# Nanobody variants against a clostridial dodecin

The target was dodecin from Clostridia.

Target sequence: MDIEKHLIITGTSETSWKDAITKTITEASKTIDYISGIKILEQRAKIDGNKISEYFVDLDLTFLIDLNRKDDK

Starting nanobody, numbered sequentially along the chain: QLQLVESGGGLVQAGGSMRLSCAASGSIIDYAMGWHRQAPGKQRELVAAISGTVLIYDDSVKGRFTISRDNTKNTVYLQMNSLKVEDTAVYYCARIVSIVYLEDNYWGQGTQVTVSS

Predicted structure:
Amino acid sequence: MDIEKHLIITGTSETSWKDAITKTITEASKTIDYISGIKILEQRAKIDGNKISEYFVDLDLTFLIDLNRKDDK
Amino acid sequence: QLQLVESGGGLVQAGGSMRLSCAASGSIIDYAMGWHRQAPGKQRELVAAISGTVLIYDDSVKGRFTISRDNTKNTVYLQMNSLKVEDTAVYYCARIVSIVYLEDNYWGQGTQVTVSS
């Protein structure tokens, strides 16, 4: 039986909120197996010179833990 | 061999602040780095992690703790504000291979943080 876990994760992009989400999931996948979903908690942007200079997202990232992983052997 | 050395722990009153540092013996820029804590009788649990520009916080510390790093000094920091008695634990710096499988990670020796009321 898998257990569902949540982490609050923040990512950024100079391009868009979509890009920030995508890059964040990709980076998280390096250390988290079985990412199964996200919830967008907040989108923020930094403004410089009347332009958006950086996009930020806060995500509630859902992933599964396999409790039967004892197959290290 | 990677070595991770924590410093900055100690005794602090509730409501206070403390900053932990973790010096790495090699480059940290390409790796996920983080802090875990372990209170007596409990499992070691993730507190915060940083990977590239991505930040992860446990829900119990978000808004109070800030992880950061200085890649030129190969050092990771944990700024802890508004400390509570339940934050009392040994804090471990890690180079994180897995958020789930803690035995895969590289660990420091730990630094004690004690929050008194």

All structures and binding outcomes described here were predicted by computation, and none was measured.

## 1. Leu55Ile, Tyr57Leu, Val97Pro and Ser98Gly

In the starting binder, which was the first reference, CDR2 residues Leu55 and Tyr57 formed backbone hydrogen bonds with Thr10 and Ile8 of a target strand. In CDR3, Val97 and Ser98 grazed target Thr31. Together, the edits greatly weakened predicted binding, and the mutant could not be placed reliably. Disturbed strand pairing or an altered CDR3 backbone may have been responsible.

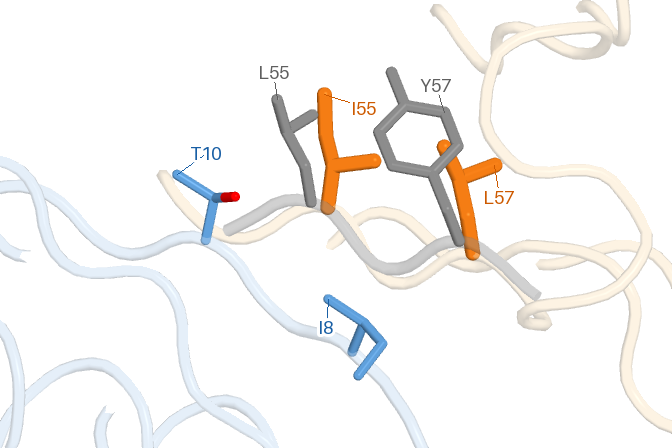
Leu55Ile and Tyr57Leu near target Ile8 and Thr10, with old side chains gray, new ones orange and target residues blue. Each close-up shows one of several predicted models, with close polar atoms joined by dashes; the text counts only contacts that most of the models share.

## 2. Gly52Arg, Val54Leu, Val97His and Ile99Leu

Binder Val54 in CDR2 rested against target Ile9, Thr24 and Glu27, and Ile99 in CDR3 against Thr31 and Ile32. Gly52 and Val97 skirted the target helix. Predicted affinity fell with these edits. Leu54 additionally reached target Ala28, Arg52 found no stable partner, and the other edited positions kept their contacts, while binder Thr53 left target Thr12. Crowding at position 54 was one possible cause.

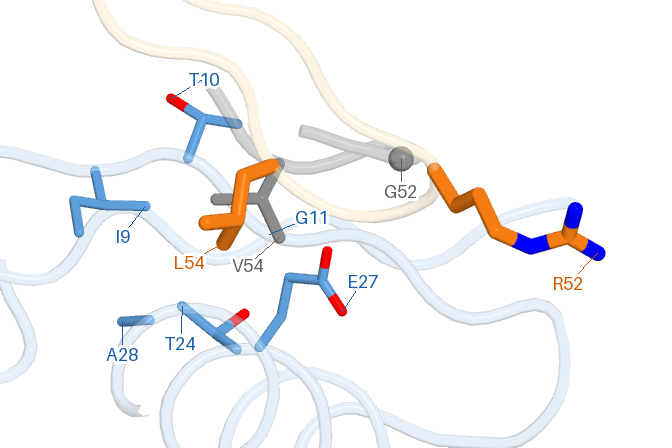
Val54Leu and Gly52Arg near target Ile9, Thr24, Glu27 and Ala28.

## 3. Val100Pro

Val100, in the binder's CDR3, lay against target Phe63 and Ile65. Proline left the modelled hold tighter, and this mutant became the reference. Pro100 retained those partners and added target Ile32. Binder Tyr101 also reached target Ile65, and framework Lys62 formed a salt bridge with target Asp58. The rigid ring may have settled the loop against this hydrophobic patch.

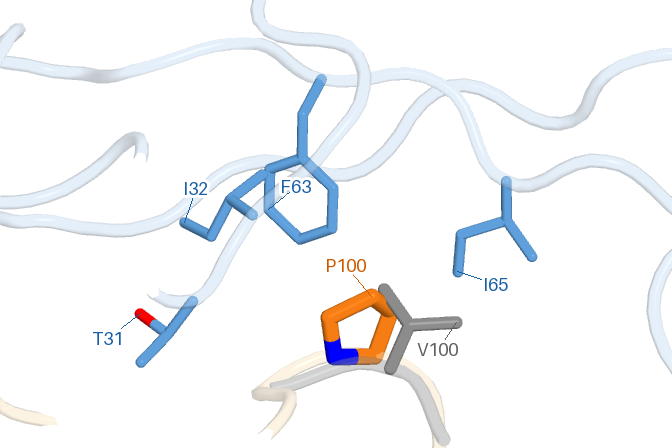
Val100Pro beside target Ile32, Phe63 and Ile65.

## 4. Gly52Arg, Ile56Tyr, Val97Ser and Asp104Gln

Binder Ile56 in CDR2 covered target Leu7 and Ile9, Asp104 in CDR3 paired with target Arg69, and Gly52 and Val97 were peripheral. The edits were predicted to weaken binding severely, and no dependable complex emerged. Tyrosine may have been too bulky for the strand surface, although Gly52Arg, shared with mutant 2, was also suspect.

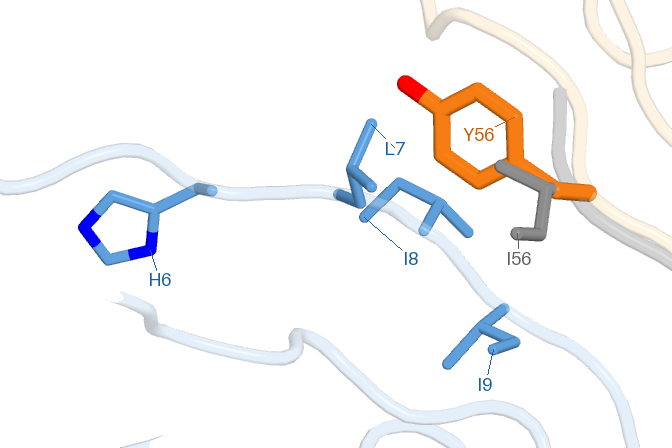
Ile56Tyr superimposed on the reference pose, near target Leu7 and Ile9.

## 5. Tyr57His, Ser98Pro and Pro100Asn

Binder Tyr57 paired with the backbone of target Ile8, Ser98 brushed target Thr31, and Pro100 occupied the hydrophobic patch. Computed affinity dropped sharply. Without a trustworthy pose, contacts could not explain the loss, though moving the proline could have reshaped CDR3.

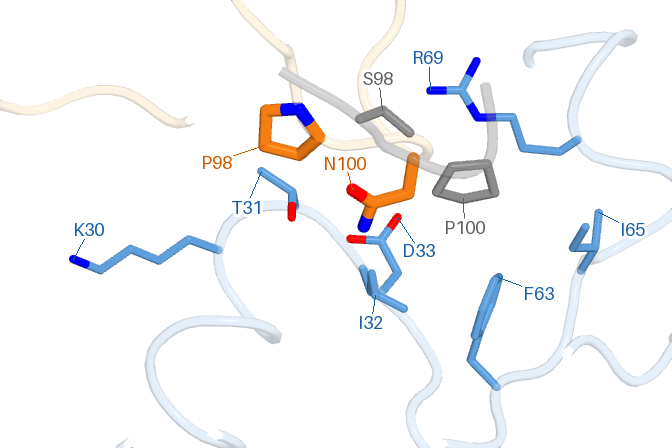
Pro100Asn and Ser98Pro overlaid on the reference pose, near target Thr31, Ile32, Phe63 and Ile65.

## 6. Val54Lys

Binder Val54 sat between Ile9 on the target strand and Thr24 and Glu27 on the helix. Lysine left the predicted hold far looser, with no credible binding geometry. This single edit suggested that a long, charged side chain fitted poorly between strand and helix, even with a glutamate nearby.

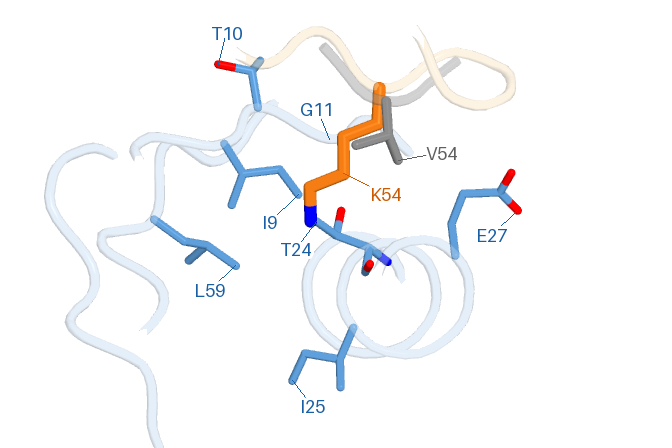
Val54Lys placed on the reference pose, among target Ile9, Thr24 and Glu27.

## 7. Val54His, Ile99Phe and Tyr101Gln

Besides Val54, this mutant replaced binder Ile99, which contacted target Leu7, Thr31 and Ile32, and binder Tyr101, which met target Ile65, Arg69 and the Asp66 backbone. The combination greatly weakened modelled binding and left the pose uncertain. Rings may have fitted badly at the two aliphatic positions, but their effects could not be separated from the loss of tyrosine.

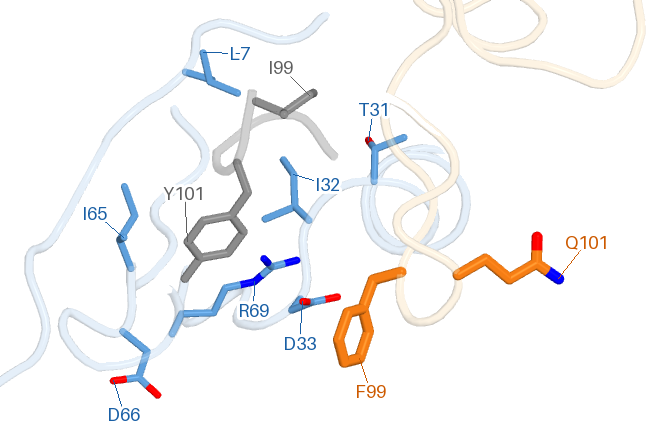
Ile99Phe and Tyr101Gln overlaid on the reference pose, near target Thr31, Ile32, Ile65 and Arg69.

## 8. Val97Lys, Glu103Asp and Asp104Gly

In CDR3, Asp104 formed a salt bridge with target Arg69, which Glu103 only approached, while Val97 grazed target Lys30 and Thr31. Predicted affinity rose, and all three edits were carried forward.

Asp103 took over the bridge and touched target Asp72, Gly104 had no lasting contact, and Lys97 stayed peripheral. Binder Leu46 and Gly52 engaged target Leu7 and Glu27, respectively, while binder Lys62 lost its bridge. Relocating the Arg69 pairing may have suited the loop, although no edit was tested alone.

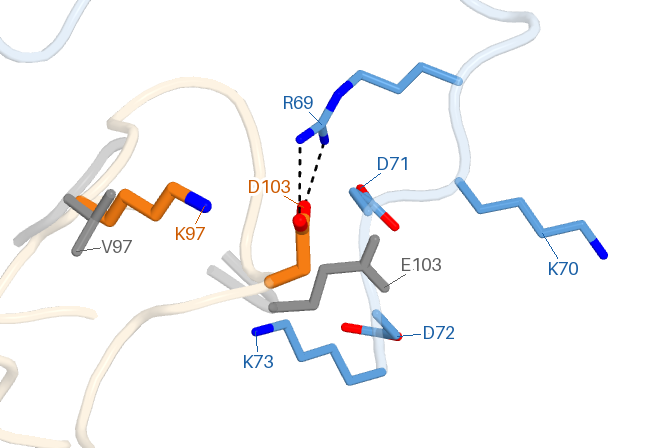
Glu103Asp and Val97Lys, shown with target Arg69 through Lys73.

## 9. Ile29Ser, Pro100Gln, Tyr101Arg and Gly104Asp

Binder Pro100 now lay on target Phe63 and Ile65, and Tyr101 still met target Ile65, Asp66 and Arg69. Neither Ile29 in CDR1 nor Gly104 had a steady partner. The edits strengthened predicted binding, making this mutant the reference.

Gln100 preserved the packing, extended it to target Asp33 and Asp71, and hydrogen-bonded to the target backbone at Asp33, Leu64 and, through its own backbone, Asp72. Arg101 formed a salt bridge with target Asp33 but lay near the like-charged Arg69, whose bridge to binder Asp103 was lost. Ser29 and Asp104 remained unengaged. Glutamine's combination of packing and hydrogen bonding offered a plausible but unproven explanation.

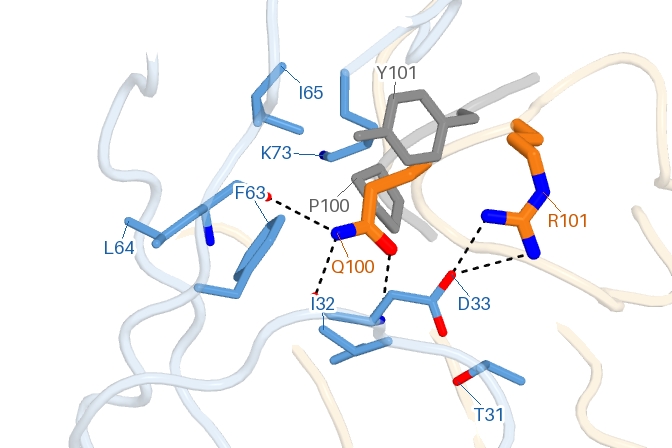
Pro100Gln and Tyr101Arg beside target Asp33, Phe63, Leu64 and Ile65.

## 10. Arg101Lys

Binder Arg101 paired with target Asp33 close to target Arg69. Lysine left the expected hold about as it was, and arginine was retained. Lys101 lost the salt bridge while staying near Arg69, which implied that the bridge contributed little.

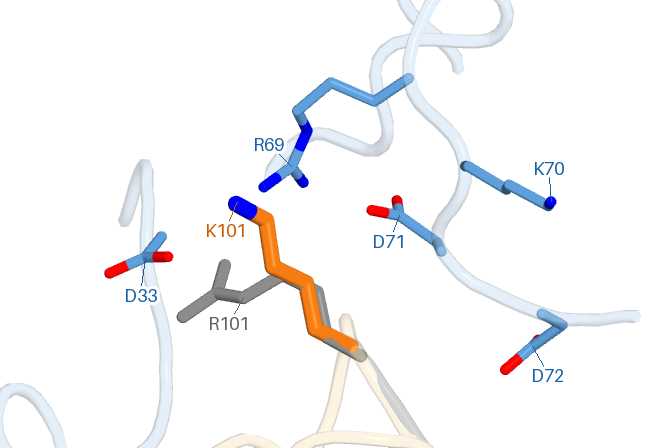
Arg101Lys near target Asp33 and Arg69.

## 11. Leu55Gly, Ile99Leu, Leu102Phe and Asp103Glu

Binder Leu55, Ile99 and Leu102 hydrogen-bonded through their backbones to target Thr10, Thr31 and Asp72, respectively, and Asp103 brushed that same aspartate. Predicted binding was essentially unchanged, so the reference stood. These bonds all survived, probably because main-chain interactions can accommodate different side chains. Binder Gly52 and Lys62 regained their polar contacts, and Gln100 exchanged target Ile65 for Ile32.

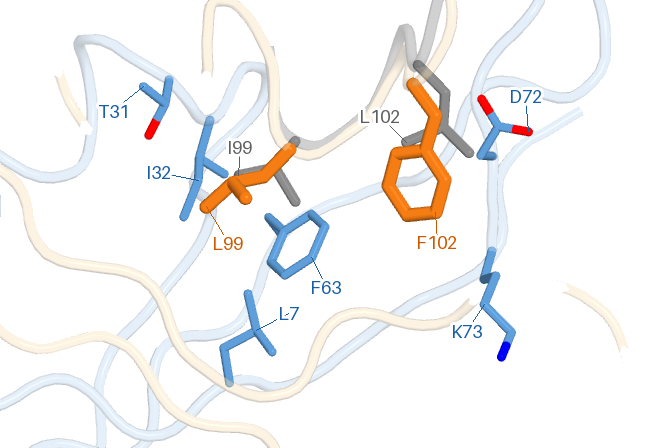
Ile99Leu and Leu102Phe near target Thr31, Ile32 and Asp72.

## 12. Lys97Val, Ile99Phe and Leu102Val

Binder Ile99 rested on target Thr31 and Ile32, Leu102 on target Asp72, and Lys97 at the edge of the helix. Computed affinity fell steeply. Val97 and Phe99 kept the existing contacts and binder Thr53 regained target Thr12, but Val102 disengaged. Since earlier references had carried Val97, the lost Asp72 contact or the bulk of Phe99 seemed likelier causes.

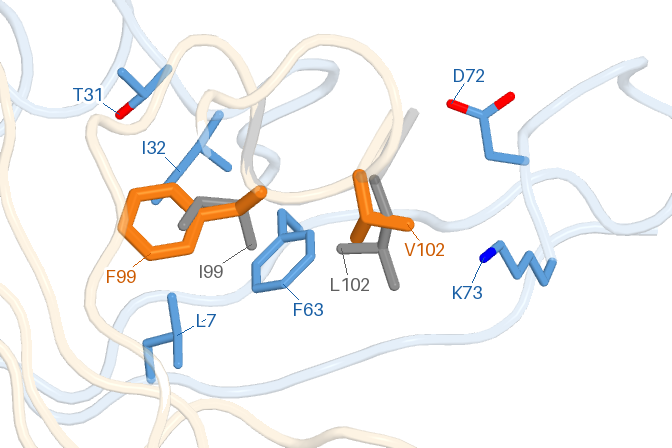
Ile99Phe and Leu102Val near target Thr31, Ile32 and Asp72.

## 13. Ala32Thr, Thr53Gly and Lys97Leu

These binder positions were all marginal, with Ala32 in CDR1 and Lys97 near target Thr31, and Thr53 near target Thr10 and Thr12. The edits left the modelled hold much the same and were not kept. Thr32 settled against target Thr31, while Gly53 and Leu97 made only glancing contact, consistent with a tolerant rim.

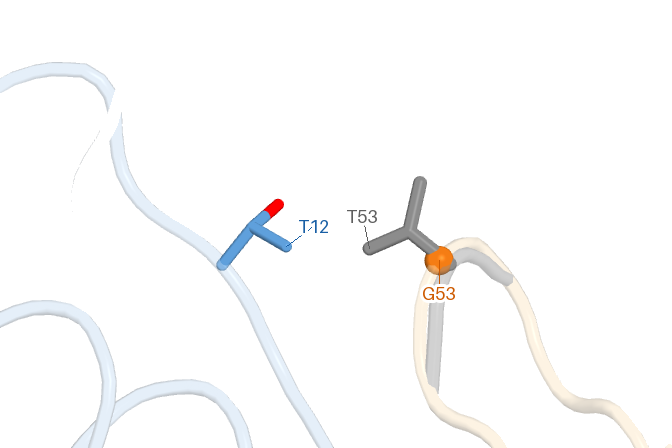
Thr53Gly beside target Thr12.

## 14. Lys97Pro, Ser98Arg, Gln100Gly and Asp103Gly

Binder Gln100 linked target Asp33 with the Phe63–Ile65 strand, whereas Lys97, Ser98 and Asp103 touched the target only lightly. Predicted affinity went down. Arg98 gained a salt bridge with target Asp33 and hydrogen bonds to the helix backbone, but Gly100 made only a backbone bond to target Lys73. Pro97 stayed peripheral, Gly103 disengaged, and binder Ile96 left target Thr31. The new polar contacts apparently did not offset the missing glutamine or the altered loop.

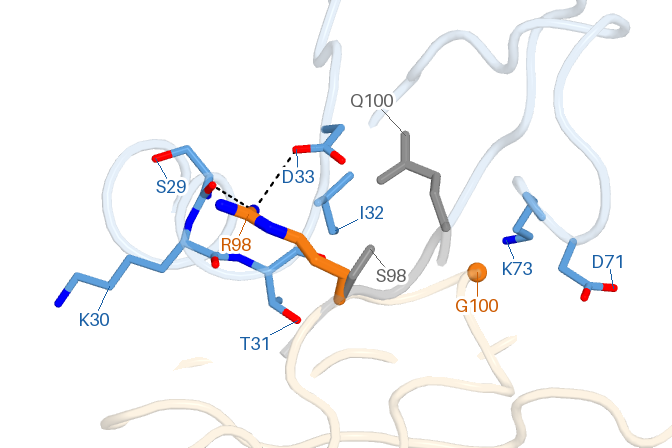
Gln100Gly and Ser98Arg near target Ser29, Lys30, Asp33 and Lys73.

## 15. Ser51Lys, Leu55Asp, Tyr57Leu and Ile99Trp

In CDR2, Ser51 hydrogen-bonded to target Glu27, while Leu55 and Tyr57 paired with the target strand. Binder Ile99 lay on target Thr31 and Ile32. The edits drastically weakened predicted binding, and no convincing pose remained. Added bulk at positions 51 and 99 or poorer strand pairing could each have contributed.

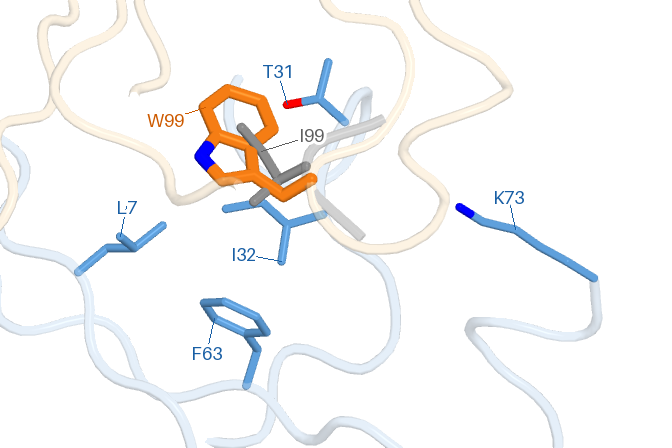
Ile99Trp near target Leu7, Thr31, Ile32 and Phe63.

## 16. Ser51Gly

Binder Ser51 both leaned against target Glu27 and hydrogen-bonded to it. Glycine left the predicted hold far looser than that of the reference. Gly51 scarcely reached the glutamate, suggesting that the serine hydroxyl was an important anchor, although greater backbone flexibility may also have mattered.

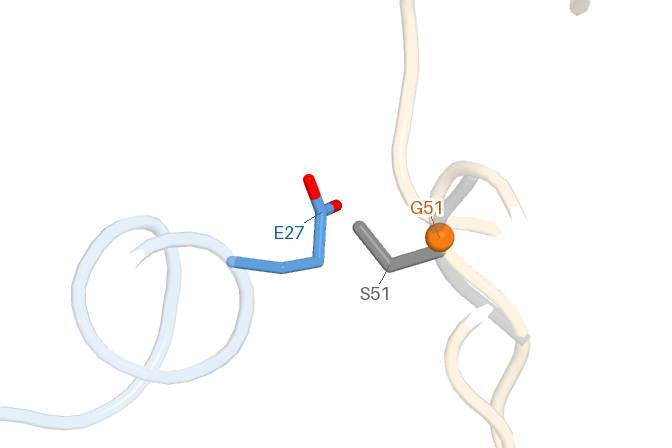
Ser51Gly beside target Glu27.

## The preferred design and its interface

Mutant 9 ranked highest overall and was predicted to bind far better than the starting nanobody, from which it differed by Ile29Ser, Val97Lys, Val100Gln, Tyr101Arg and Glu103Asp.

Final sequence: QLQLVESGGGLVQAGGSMRLSCAASGSISDYAMGWHRQAPGKQRELVAAISGTVLIYDDSVKGRFTISRDNTKNTVYLQMNSLKVEDTAVYYCARIKSIQRLDDNYWGQGTQVTVSS

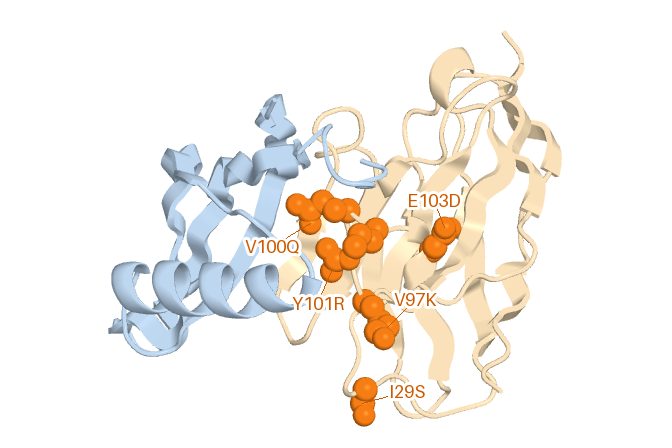
The final complex, with the target pale blue, the binder pale orange and side chains that differ from the start as orange spheres.

In this confidently modelled interface, the binder backbone at positions 55 and 57 paired with a target strand, which framework Leu46 and Lys62 also contacted. Around that pairing, the predictions favored a small hydrogen-bond donor at binder position 51 for target Glu27, a compact hydrophobic valine at 54, and retention of Ile56 and Tyr57. The last two were replaced only alongside other edits, so their case was less certain.

In CDR3, where Ile96 rested on target Thr31, the predictions favored isoleucine or leucine at 99, glutamine at 100 to combine packing with bonds to the target backbone, and leucine or phenylalanine at 102 against target Asp72. These preferences also came from combined edits. Binder positions 53, 55 and 97 accepted some variation, and extra salt bridges did not reliably improve predicted affinity. The predictions argued most clearly against glycine at 51 and lysine at 54, and more tentatively against aromatic residues at 99, glycine at 100 and a shorter side chain at 102.